How can an antibody grip a surface that mixes greasy and aromatic side chains, opposite charges and exposed backbone? This site on a bacterial PilZ domain-containing protein poses that problem, since any polar group that gives up water needs a new partner.

Target: MADSVDSMEKRRHQRRKVKITALLKMGIYLSGRGYAKDISLSGMCLVAPNLFKFIKQSQINDYLGAHIRIMFPSHALTVTGTLVRIDSAKGEGALAITNTSNDDAWQNICSG

Starting antibody Fv: VH: EVKLQESGGGLVQPGGSLKLSCATSGFTFDDYDMYWVRQTPEKRLEWVAYITDDGDKKYYPDTVKGRFTISRDNAKNTLYLQMSRLKSEDTAMYYCARLRNVSGLDYWGQGTTVTVSS VL: DIVLTQSPSSLSASLGDTITITCHASQNIYNYFSWYQQKPGNIPKLLIYKATTLQTGVPSRFSGSGSGTGFTLTISSLQPEDIATYYCQQLYDESITFGGGTKLEIK

All structures and binding effects here come from computer prediction, not from experiment. Antibody residues are marked HC (heavy chain) or LC (light chain), and unmarked residues are the target's. Numbering is sequential along each chain. Each variant is compared with the parent, the best design so far.

## HC 31 and LC 91

What follows from changing HC Asp31 to Gln and LC Leu91 to Phe?

Prediction: The pair is computed to be very unfavorable. In the parent, HC Asp31 in CDR-H1 forms a salt bridge with Lys56, and the backbone of LC Leu91 in CDR-L3 hydrogen-bonds to Tyr29. The variant has no reliable pose, so lost charge and added bulk both remain suspects.

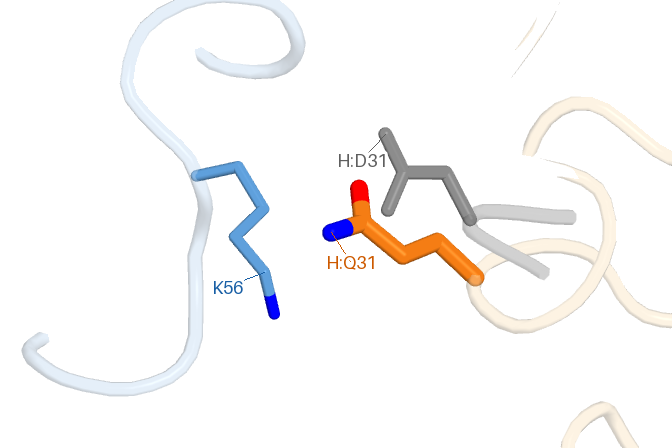
HC Asp31 to Gln near Lys56, with the old side chain gray, the new one orange and target residues blue. The close-ups each come from a single predicted structure, whose polar contacts are dashed; the text goes by what most predictions agree on, which may be fewer bonds.

## HC 30

Does HC Asp30 to Asn matter?

Prediction: It is predicted to be harmless, with no gain either. Neither side chain makes steady contact from this CDR-H1 position, so its charge seems dispensable. The parent stays.

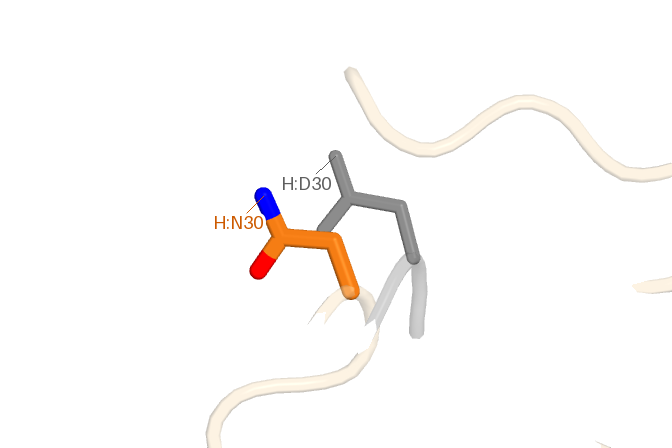
HC Asp30 to Asn, with no target residue close enough to show.

## HC 99

What does HC Leu99 to Arg do in CDR-H3?

Prediction: The variant is predicted to bind better and becomes the parent. Leucine only grazes Tyr29, whereas arginine lies against it and hydrogen-bonds to it. A long side chain with a polar tip plausibly suits tyrosine's ring and hydroxyl. LC Glu94 also gains contact with Ile28.

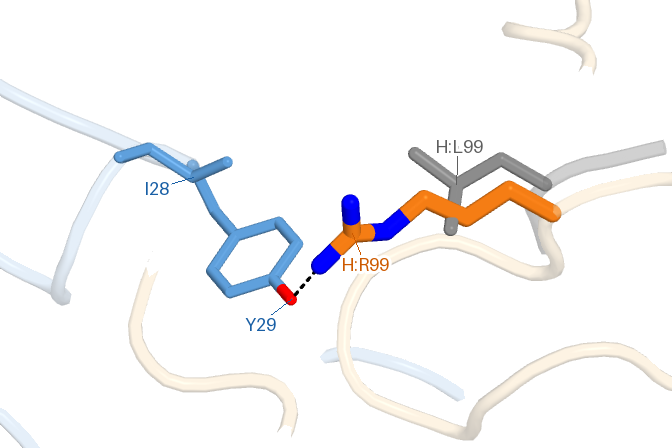
HC Leu99 to Arg beside Ile28 and Tyr29.

## HC 101

How does HC Asn101 to Gly fare?

Prediction: The calculation disfavors it, and the parent stays. This CDR-H3 asparagine rests against Asp62 and Tyr63 and hydrogen-bonds to the latter, while glycine hardly reaches either. Nearby contacts rearrange, with HC Val102 and LC Lys50 both leaving Ala66.

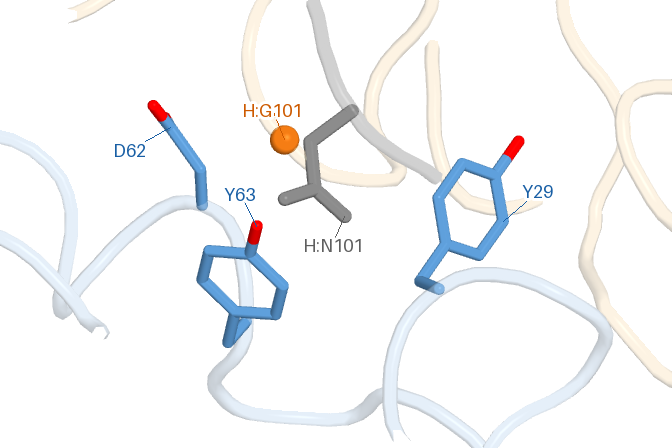
HC Asn101 to Gly near Tyr29, Asp62 and Tyr63.

## HC 101 and LC 91

What if HC Asn101 to Gly comes with LC Leu91 to Met?

Prediction: Together they are favored by the calculation, and both carry forward. Methionine keeps the backbone hydrogen bond to Tyr29 and adds packing there, perhaps through its flexibility. HC Tyr50 also meets Tyr29, and HC Arg99 moves its hydrogen bond to Tyr63, although HC Asp31 loses its salt bridge. Since glycine alone is disfavored, methionine makes the difference in this background.

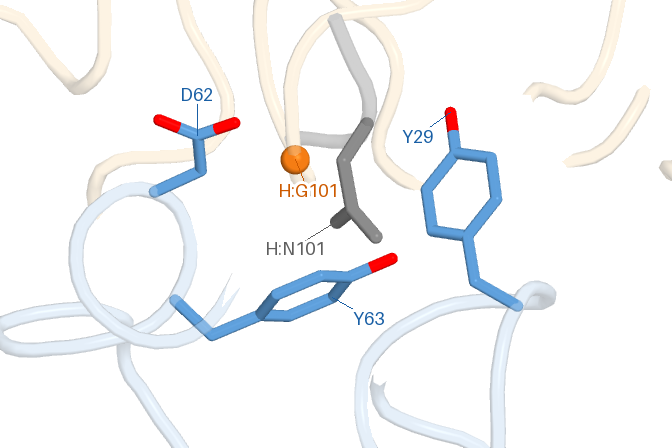
HC Asn101 to Gly, one of the paired substitutions, near Tyr29, Asp62 and Tyr63.

## LC 94

What comes of reversing a CDR-L3 charge with LC Glu94 to Lys?

Prediction: The substitution is computed to be neutral and is not kept. Both side chains lean on Ile28, probably through their carbon stems, which would make the terminal charge unimportant.

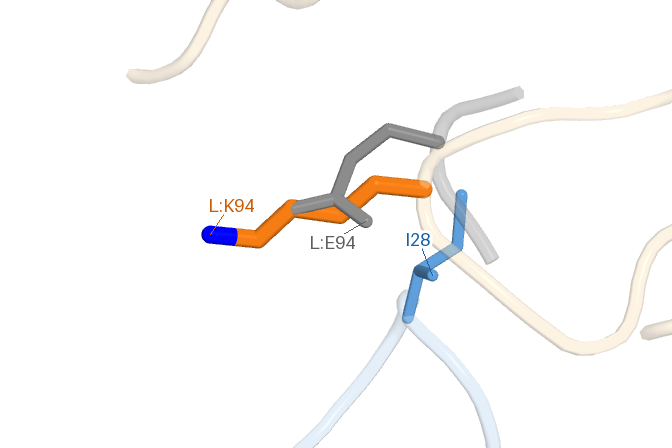
LC Glu94 to Lys beside Ile28.

## LC 91 and 93

How do LC Met91 to Thr and LC Asp93 to Gln perform together?

Prediction: This variant is predicted to bind much worse, so the parent stands. The shorter threonine keeps the backbone bond to Tyr29 but loses the packing, and HC Tyr50 leaves that ring too. Glutamine, like aspartate, only brushes Ile28. Poorer enclosure of Tyr29 is a likely cause, though the substitutions are not tested separately.

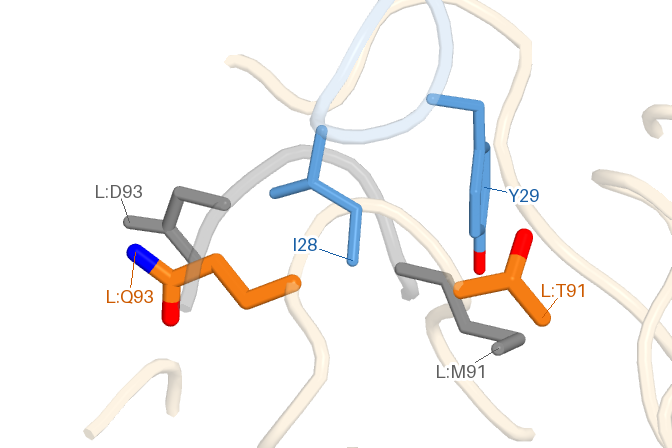
LC Met91 to Thr and LC Asp93 to Gln near Ile28 and Tyr29.

## LC 94 again

What about LC Glu94 to Ile?

Prediction: Computed binding is about unchanged, and glutamate stays. Isoleucine contacts Tyr29 instead of Ile28, and LC Tyr92 gains contacts with Ile28 and Arg69. However, HC Arg99, HC Val102 and LC Tyr32 stop packing against Tyr29, so gains and losses may cancel.

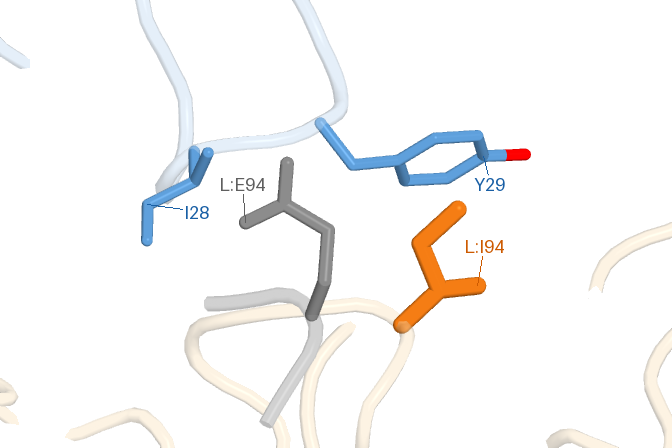
LC Glu94 to Ile near Ile28 and Tyr29.

## LC 30

What is the effect of LC Tyr30 to His in CDR-L1?

Prediction: It is predicted to be helpful and joins the parent. Both rings sit against His67, but histidine adds a hydrogen bond. Its ring nitrogens may be better placed for that than tyrosine's distant hydroxyl.

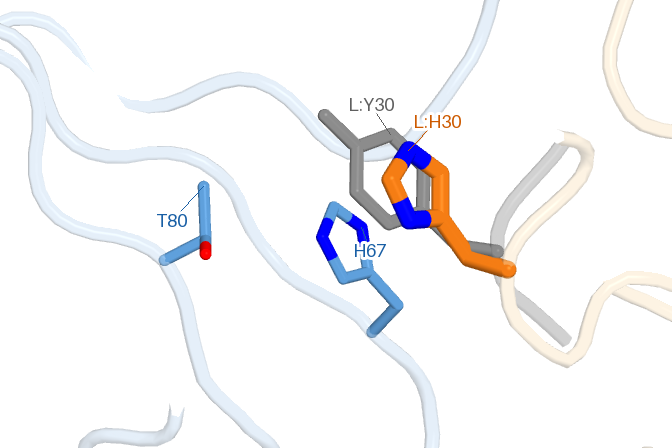
LC Tyr30 to His near His67 and Thr80.

## HC 31 and 50

What happens with HC Asp31 to Tyr plus HC Tyr50 to Phe?

Prediction: The calculation strongly disfavors the pair, and neither is kept. In the parent, HC Asp31 touches Lys56 and makes a backbone hydrogen bond with Gln59, while HC Tyr50 in CDR-H2 covers Ile28 and Tyr29. No dependable pose emerges, so the effects of swapping a charge for a ring and removing a hydroxyl cannot be separated.

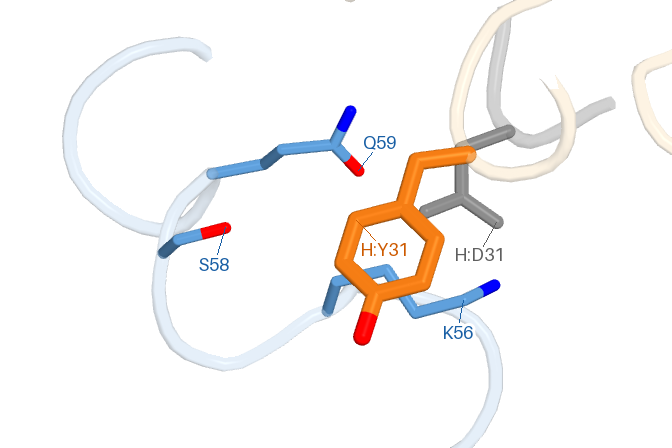
HC Asp31 to Tyr near Lys56, Ser58 and Gln59.

## HC 99 and 101

Where do HC Arg99 to Lys and HC Gly101 to Asn lead?

Prediction: They are predicted to be very harmful, leaving the parent in place. Arginine bridges Tyr29 and Tyr63, while glycine makes little contact, and the variant yields no trustworthy pose. Lysine lacks arginine's flat, hydrogen-bonding head, and the restored asparagine might now crowd the space near Tyr63. Either could contribute.

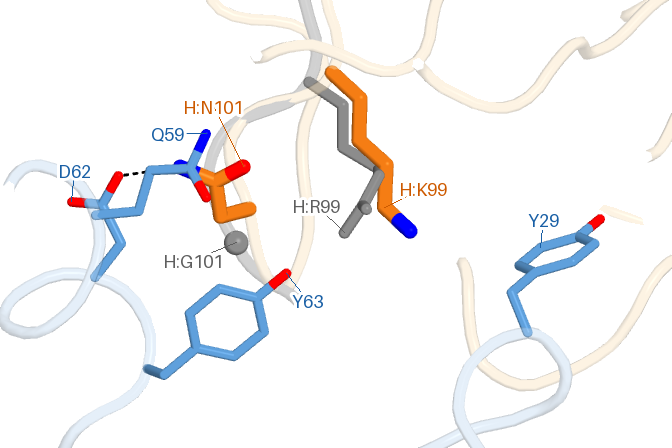
HC Arg99 to Lys and HC Gly101 to Asn near Tyr29, Gln59, Asp62 and Tyr63.

## HC 32

How does CDR-H1 respond to HC Tyr32 to Gly?

Prediction: Binding is computed to be far worse, and tyrosine stays. Its ring lies against Gln59, which glycine cannot reach. Despite new contacts elsewhere, HC Val102 and LC Tyr32 lose their packing on Tyr29, suggesting that the ring also steadies the wider interface.

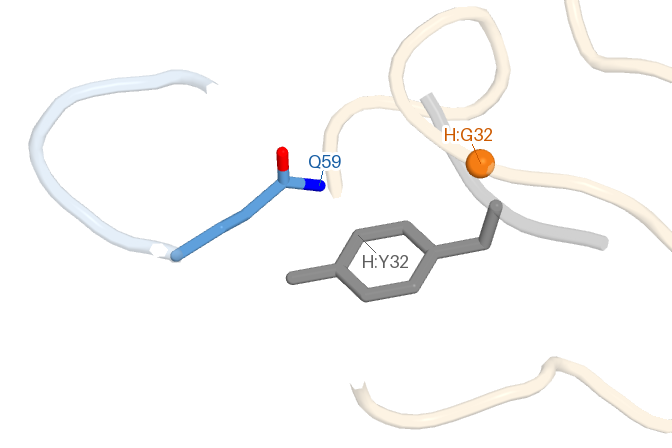
HC Tyr32 to Gly beside Gln59.

## LC 29

What does LC Ile29 to Val change?

Prediction: This substitution is computed to be favorable and enters the parent. Neither side chain steadily touches the target, so contacts do not explain the gain. The smaller valine may subtly reposition CDR-L1.

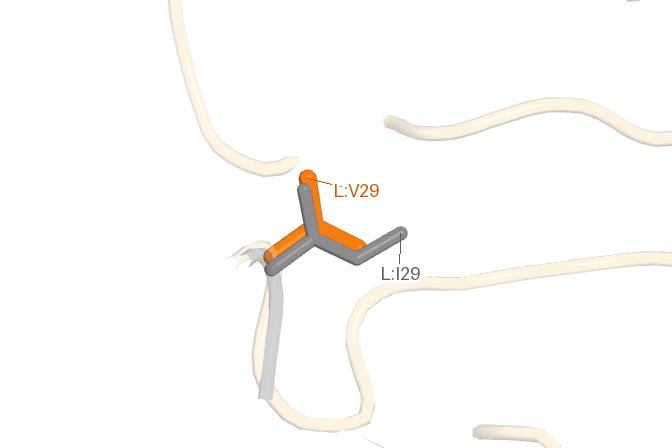
LC Ile29 to Val, with no target residue close enough to show.

## LC 93

What results from LC Asp93 to Trp?

Prediction: The variant is predicted to bind far worse and is dropped. Aspartate merely skims Ile28, whereas tryptophan reaches Lys25 and Arg69. Meanwhile HC Arg99 and LC Tyr32 stop packing against Tyr29, and LC Met91 loses its backbone bond there. The large ring seems to gain peripheral contact at the center's expense.

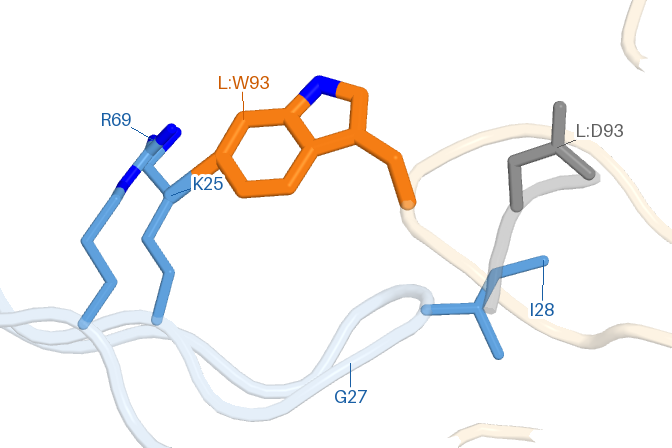
LC Asp93 to Trp near Lys25, Gly27, Ile28 and Arg69.

## LC 31 and 92

How do LC Asn31 to Ser and LC Tyr92 to Arg turn out?

Prediction: They are strongly disfavored by the calculation and are not adopted. The CDR-L1 asparagine hydrogen-bonds to the backbone of Gly65 and His67, and the CDR-L3 tyrosine covers Gly27. Serine may be too short, or arginine a poor replacement for the ring, but without a credible pose the cause stays open.

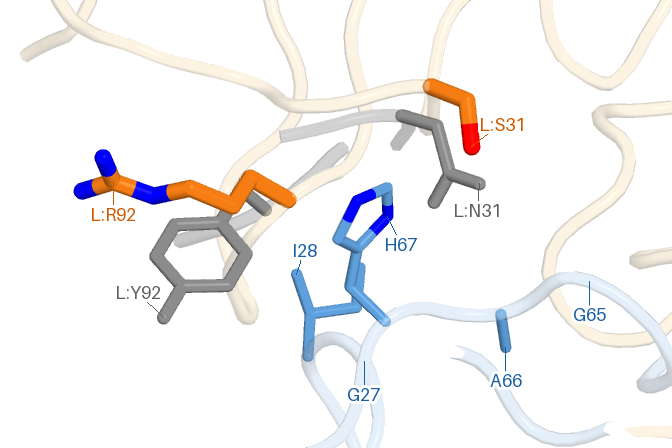
LC Asn31 to Ser and LC Tyr92 to Arg near Gly27, Ile28, Gly65, Ala66 and His67.

## HC 100

What does HC Arg100 to Tyr bring to CDR-H3?

Prediction: It is computed to be highly unfavorable, so arginine remains. Tyrosine still rests against Asp62 but cannot form the salt bridge, which probably explains much of the loss. Packing at Ala66 and Tyr29 also thins.

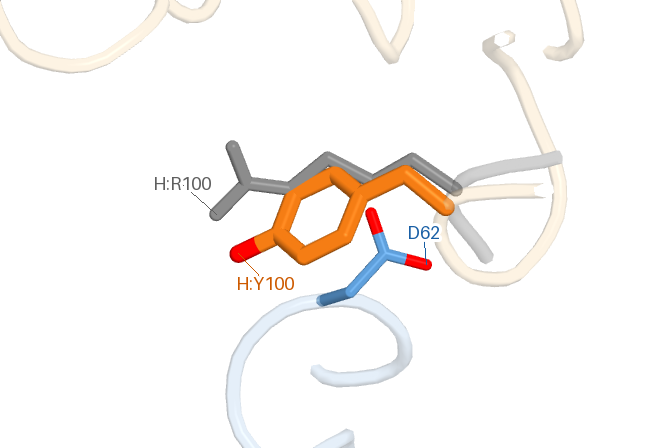
HC Arg100 to Tyr beside Asp62.

## What this target wants

The best design carries HC Arg99, HC Gly101, LC Val29, LC His30 and LC Met91. It is predicted to bind far better than the start, with a confidently modelled interface.

Final design: VH: EVKLQESGGGLVQPGGSLKLSCATSGFTFDDYDMYWVRQTPEKRLEWVAYITDDGDKKYYPDTVKGRFTISRDNAKNTLYLQMSRLKSEDTAMYYCARRRGVSGLDYWGQGTTVTVSS VL: DIVLTQSPSSLSASLGDTITITCHASQNVHNYFSWYQQKPGNIPKLLIYKATTLQTGVPSRFSGSGSGTGFTLTISSLQPEDIATYYCQQMYDESITFGGGTKLEIK

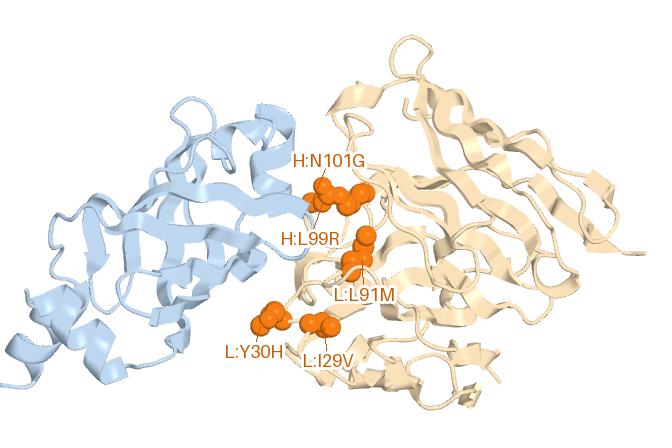
The final complex, with the target pale blue, the antibody pale orange and side chains that differ from the start as orange spheres.

The predictions favor surrounding Tyr29 with rings and long side chains: HC Tyr35, HC Tyr50, LC Tyr32 and HC Arg99, which also hydrogen-bonds to Tyr63. LC Met91 adds a backbone bond, and HC Gly101 is favored only in its company. HC Val102 supplies a small nonpolar contact for Tyr63 and Ala66.

Around this center, they favor positive charge at HC 100 for Asp62, a hydrogen-bonding ring at LC 30 for His67, an aromatic ring at HC 32 for Gln59, and valine at LC 29. LC Asn31, LC Tyr32 and LC Lys50 satisfy exposed target backbone, while HC Asp31 and HC Asp53 meet Lys56.

HC 30 and LC 94 tolerate the substitutions tried. The calculations argue against tryptophan at LC 93, stripping the side chain from HC 32, and giving up the salt bridge to Asp62.